The target is a dehydrogenase from Alphaproteobacteria.

Target sequence: MRYLCLVCFDGKQINTMPPAEWERLVRESAEYDRELQRLGHYVHAEALQSPDTATTVRMRNGKMSATDGPFAELKEQVAGFILIEAADLNEAMRIGANIPLARIGSVEVRPVMEF

Starting minibinder: SEDEDRFIFRVYMRFFLQSVPAIPSEKLDEKAEAILRIFDEEDFSPDFLPEAKKEFLELVKELKESQ

Predicted starting complex, target first:
Amino acid sequence: MRYLCLVCFDGKQINTMPPAEWERLVRESAEYDRELQRLGHYVHAEALQSPDTATTVRMRNGKMSATDGPFAELKEQVAGFILIEAADLNEAMRIGANIPLARIGSVEVRPVMEF
Amino acid sequence: SEDEDRFIFRVYMRFFLQSVPAIPSEKLDEKAEAILRIFDEEDFSPDFLPEAKKEFLELVKELKESQ
């Protein structure tokens, strides 16, 4: 079954962390993605640019509107996602919890609808 | 393999780019130097390592010009 892991954190934490800590997170993130790939859990992942590059668009009665910023103004914002294959939600939660950025942010694990 | 090299390169680019938008140019150089050190430690194929560094340094140049 497929699960989407939404990786959320406060960008200020990344931007202000000590350089050695930032390097460690980078190395650990790469190693974990390799492990997920080797174990057959990795489907796809992308990082997103800072939430301040986001634009929220809507269509109402045939009129488009655009507002600067992300959909929700939260302290922790979506920074990326990992789409995974897991046997069940418990396994998906274990995978999500071990994403290195989960230590400074949050990972939302949501099942993908299967048709 | 080429697929494995590209995968790992994209992971590093993913994390680097997440760090960039709110940071002064001097911190950008610091992070770029860290990525170059990491590339030297990676088990990239001999043909891929120069390509990775070139691609990355072109990205850094573009980011600096946009500031």

All structures and binding effects described here are inferred by computation, not observed in experiments.

What does serine in place of Pro21, in the binder's first helix, do to the starting design?

Result: Predicted affinity increases greatly. Proline touches the target's Ser50, while serine reaches both Gln49 and Ser50. Nearby, binder Gln18 gains contact with target Ala79, and binder Ala22 with target Gly11. Removing proline's rigid ring may let this end of the helix settle against the target. This variant becomes the reference, the design against which further edits are judged.

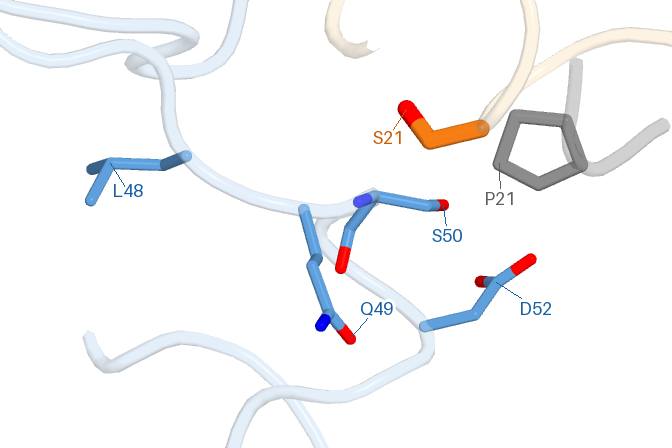
Serine in place of Pro21 near target Gln49 and Ser50, with the old side chain gray, the new one orange and target residues blue. Throughout, dashed lines are the polar contacts of just the one model drawn; the text counts only contacts that most of the models share.

How does the reference respond to three first-helix edits: leucine in place of Ile8, glutamate in place of Phe15 and leucine in place of Ala22?

Result: The ranking is essentially unchanged, and the reference stays. Leu8 retains contact with target Arg34, and Leu22 meets target Asp52 instead of Gly11. Glu15 gives up phenylalanine's contact with target Leu101 and brings a negative charge close to target Asp33. That looks costly, but the combination could conceal offsetting effects.

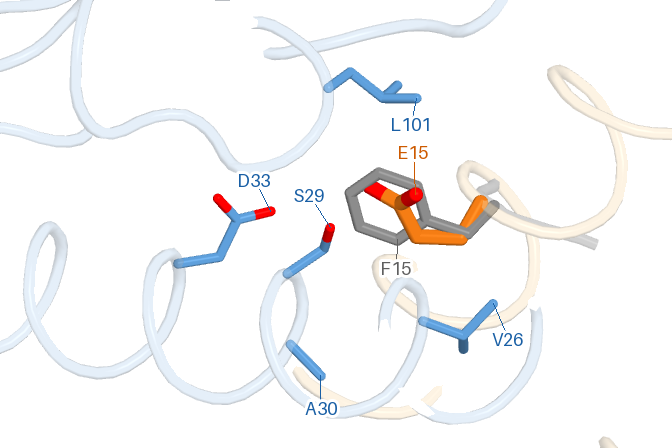
Glutamate in place of Phe15, with target Val26, Ser29, Asp33 and Leu101.

What follows from asparagine in place of Phe7, methionine in place of Gln18 and, in the second helix, aspartate in place of Glu41?

Result: The modelled interface deteriorates, so these edits are set aside. The binder shifts, and Asn7 hydrogen-bonds to target Tyr42, His44 and the Ala45 backbone, whereas phenylalanine lay against Asp33, Gln37 and Tyr42. Met18 only grazes the target. The shorter Asp41 loses the salt bridge to target Arg27, and binder Arg14 loses its bridge to target Asp33. The new hydrogen bonds apparently cannot compensate, though no single edit can be blamed.

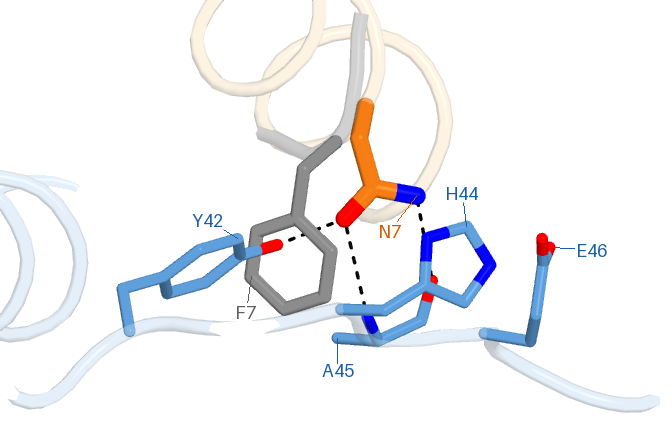
Asparagine in place of Phe7 near target Tyr42, His44 and Ala45, with the old binder superimposed on the new pose.

What happens with lysine in place of Arg14, phenylalanine in place of Pro24 and arginine in place of Glu42?

Result: The variant ranks far lower and is discarded. It has no reliable predicted placement, so only the old contacts offer clues. Binder Arg14 pairs with target Asp33 and hydrogen-bonds to Tyr42, an arrangement lysine may not reproduce. Of the two loop residues, Pro24 only brushes target Asn15, while Glu42 pairs with target Arg34, which would probably repel an arginine.

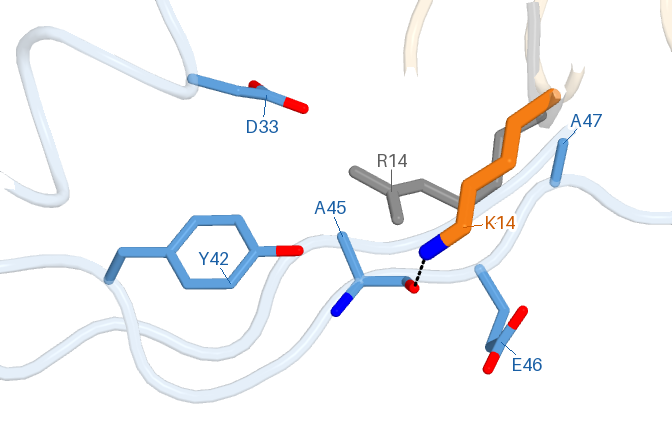
Lysine in place of Arg14, with target Asp33, Tyr42 and Ala45 through Ala47.

How does phenylalanine in place of Glu41 fare?

Result: This is a predicted loss, and glutamate stays. The salt bridge to target Arg27 disappears, and the uncharged ring finds no lasting partner. Binder Gln18 also loses contact with target Phe9 and Ala79. Charge pairing seems more useful here than hydrophobic bulk.

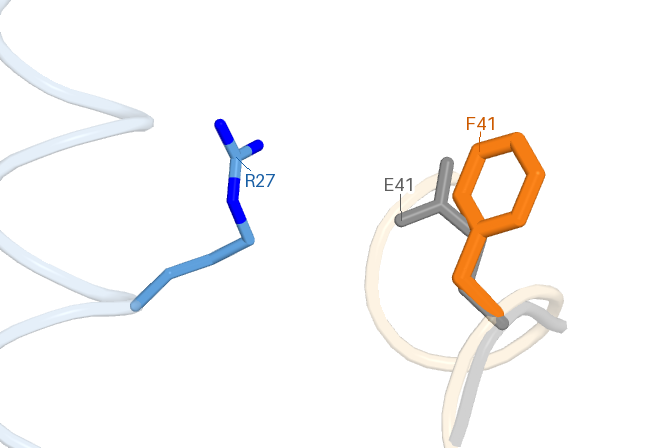
Phenylalanine in place of Glu41, with target Arg27.

What is the effect of methionine in place of Gln18 on its own?

Result: The modelled interface improves, giving a new reference. Methionine touches the same target residues, Phe9, Ala47 and Ala79, while giving up glutamine's hydrogen bond to the Ala79 backbone. A flexible nonpolar chain plausibly suits this hydrophobic strand surface better than an amide. The earlier variant containing this edit ranked lower, showing how a combination can hide a useful change.

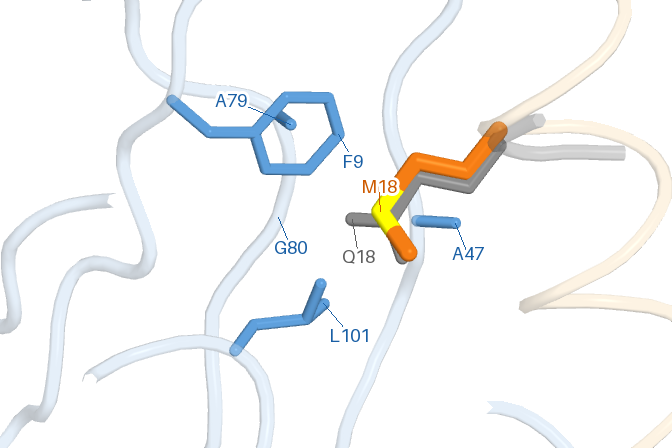
Methionine in place of Gln18, with target Phe9, Ala47 and Ala79.

What about alanine in place of Phe16, in the first helix?

Result: Predicted affinity decreases, so phenylalanine remains. Its ring rests against target Trp22, which alanine's methyl group cannot steadily reach. A new contact between binder Leu17 and target Ala47 seems too little to replace that aromatic packing.

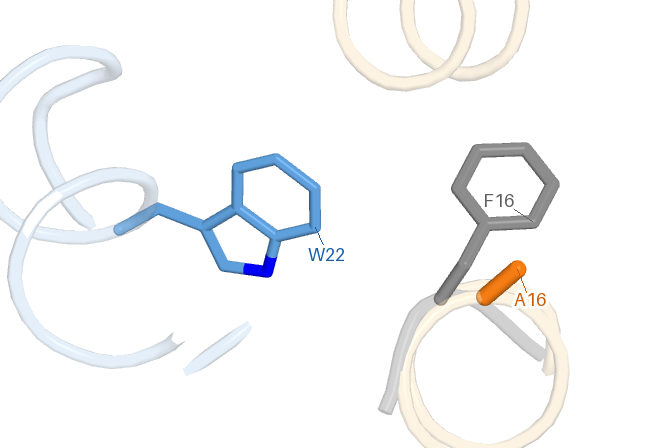
Alanine in place of Phe16, with target Trp22.

How does serine in place of Val11 affect the first helix's contacts?

Result: The edit is computed to be favorable and joins the reference. Serine keeps valine's contacts with target Ala30 and Asp33 and adds a hydrogen bond to Asp33. A small hydroxyl-bearing side chain is probably a better neighbor for that carboxylate than a purely nonpolar one.

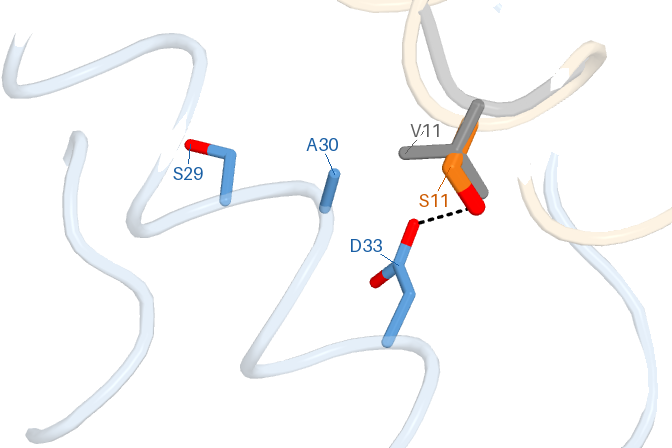
Serine in place of Val11, with target Ser29, Ala30 and Asp33.

What comes of histidine in place of Ala22, at the end of the first helix?

Result: Predicted affinity holds about level, and the edit is not kept. Alanine only skims target Asn15 in the reference, whereas histidine reaches Phe9, Gly11, Ser50 and Pro51. Binder Met18 meanwhile trades target Ala47 for Leu101. Touching more of the target does not necessarily improve a design.

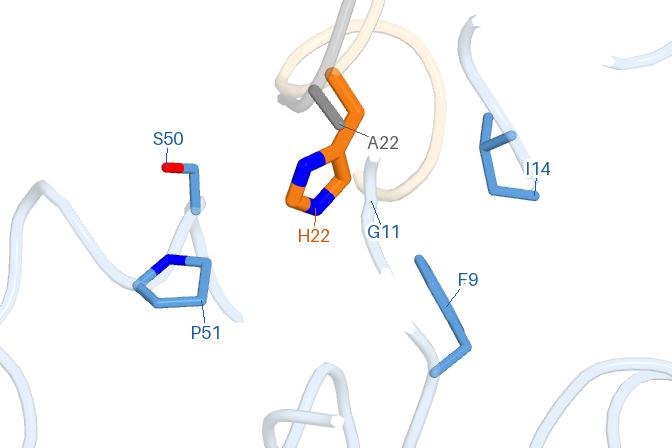
Histidine in place of Ala22, with target Phe9, Gly11, Ser50 and Pro51.

What if the binder has tyrosine in place of Phe7, tyrosine in place of Arg14 and tryptophan in place of Glu41?

Result: The predicted loss is large, leaving the reference as it is. The binder's position becomes too uncertain to read new contacts. These edits remove the charges that pair with target Asp33 and Arg27 and add a hydroxyl to the ring beside target Tyr42. Both variants replacing Arg14 lose a dependable pose, which suggests an anchoring role, although neither isolates it.

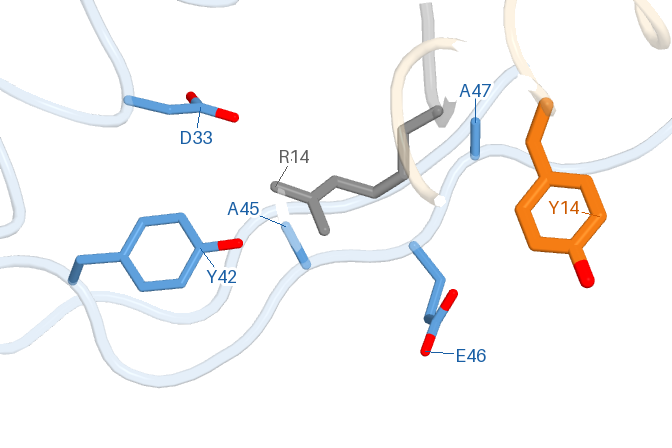
Tyrosine in place of Arg14, with target Asp33, Tyr42 and Ala45 through Ala47.

How does methionine in place of Phe7 compare with the reference?

Result: It ranks lower and is dropped. Methionine still touches target Asp33 and Gln37 but misses Tyr42. Hydrophobic character alone seems insufficient, perhaps because phenylalanine's flat ring fits against the tyrosine.

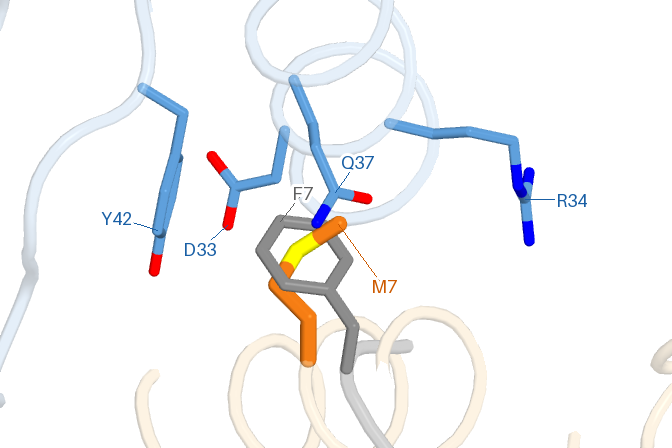
Methionine in place of Phe7, with target Asp33, Gln37 and Tyr42.

What is the combined effect of threonine in place of Ile8, threonine in place of Ser19 and methionine in place of Ile35?

Result: Predicted affinity increases, and all three edits are carried forward. Thr8 adds a hydrogen bond to target Arg34, which isoleucine merely touched. Thr19 preserves serine's hydrogen bond to target Trp22 and packs against Ile14, plausibly through its extra methyl group. From the second helix, the longer Met35 retains target Trp22 and also reaches Val26. Each change makes chemical sense, but their contributions cannot be separated.

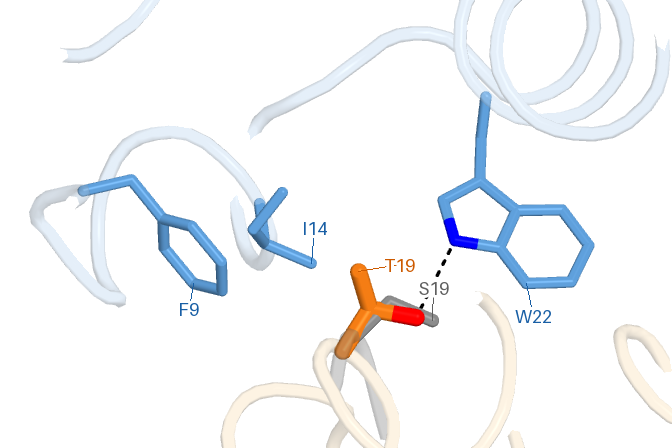
Threonine in place of Ser19, with target Phe9, Ile14 and Trp22.

What does arginine in place of Lys31, in the second helix, bring?

Result: The variant ranks higher and becomes the reference. Both side chains lie against target Trp22, so the direct contacts do not explain the gain, though arginine's flat charged group may suit the aromatic ring better. Elsewhere, binder Thr19 gains target Phe9 and the backbone of binder Ala22 hydrogen-bonds to target Asn15, while binder Arg14 loses its hydrogen bond to target Tyr42.

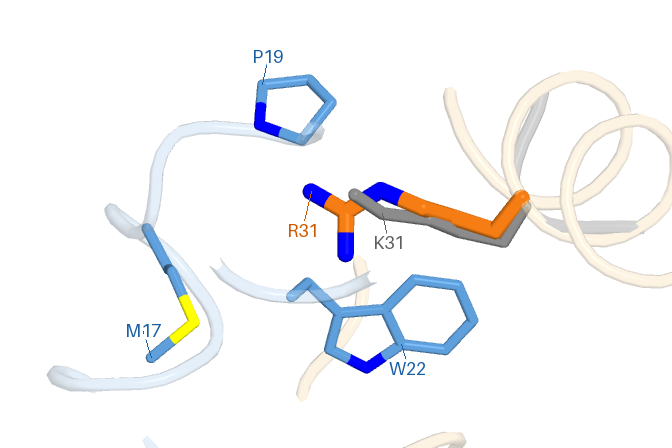
Arginine in place of Lys31, with target Met17, Pro19 and Trp22.

What happens with alanine in place of Ile23, in the loop after the first helix?

Result: The edit is computed to be unfavorable, and isoleucine is retained. Alanine loses the contact with target Trp22 and only grazes Asn15. Binder Phe15 also moves from target Trp22, Leu25 and Val26 toward Ala30 and Asp33. Isoleucine's bulk may therefore help organize the surrounding hydrophobic cluster.

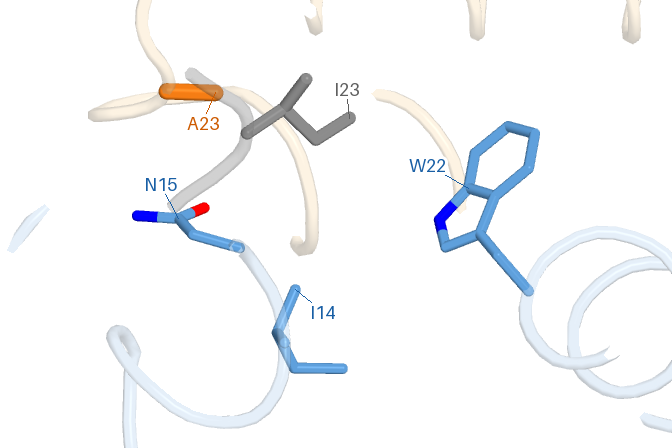
Alanine in place of Ile23, with target Ile14, Asn15 and Trp22.

How does the design respond to arginine in place of Glu58, in the third helix?

Result: There is no appreciable predicted change, and the reference stands. Neither residue makes sustained contact with the target, which probably explains why reversing the charge matters so little.

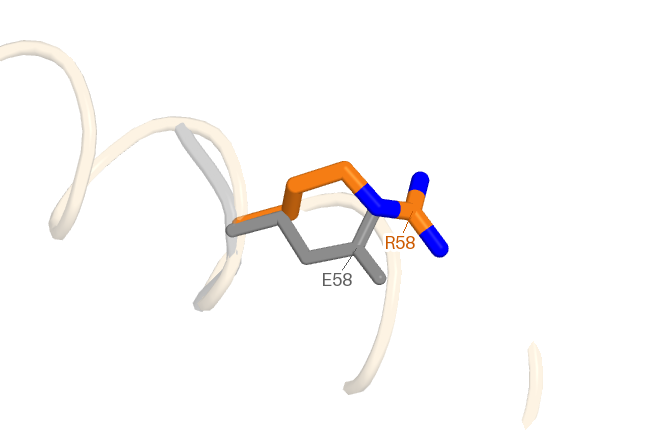
Arginine in place of Glu58, with no target residue near enough to show.

What about proline in place of Glu42, in the loop after the second helix?

Result: The modelled interface deteriorates, so glutamate stays. Its salt bridge to target Arg34 is lost, and proline makes no stable contact. Proline may also constrain the loop.

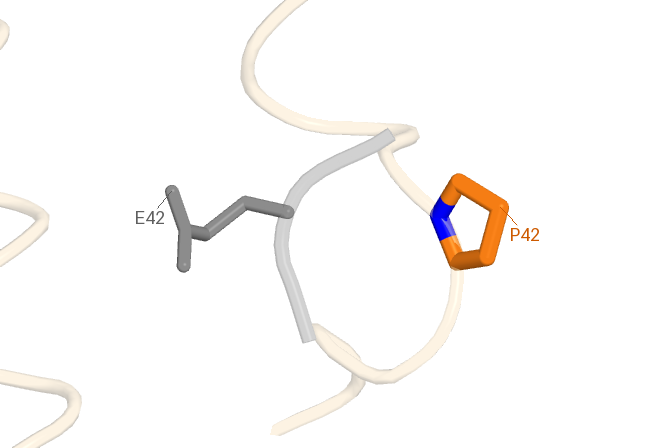
Proline in place of Glu42, with the old binder superimposed on the new pose and no target residue near enough to show.

The best design overall carries Thr8, Ser11, Met18, Thr19, Ser21, Arg31 and Met35. It ranks far higher than the start, and its interface is confidently predicted.

Final sequence: SEDEDRFTFRSYMRFFLMTVSAIPSEKLDERAEAMLRIFDEEDFSPDFLPEAKKEFLELVKELKESQ

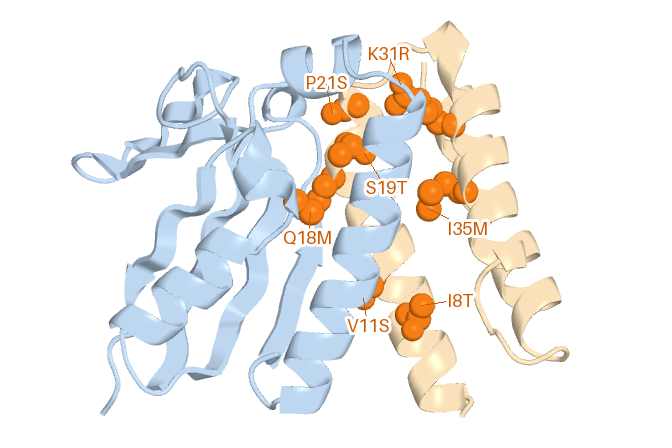
The final complex, with the target pale blue, the binder pale orange and side chains that differ from the start as orange spheres.

The predictions favor a binder that surrounds target Trp22 with substantial side chains. Single edits support Phe16, Ile23 and Arg31 there, and Phe15, Thr19 and Met35 complete the cluster. They also favor nonpolar Met18 against the target's strands, serine over proline at binder position 21, and Phe7 against target Tyr42.

Along the target helix bearing Arg27, Asp33 and Arg34, the predictions favor complementary polar groups. Binder Arg14 and Ser11 engage Asp33, Glu41 pairs with Arg27, and Glu42 and Thr8 meet Arg34, although the roles of Arg14 and Thr8 are never tested alone. The changes to avoid are trading these salt bridges for uncharged side chains, trimming Phe16 or Ile23, and removing the ring at position 7. Extra bulk at binder position 22 and charge reversal at position 58 offer no predicted advantage.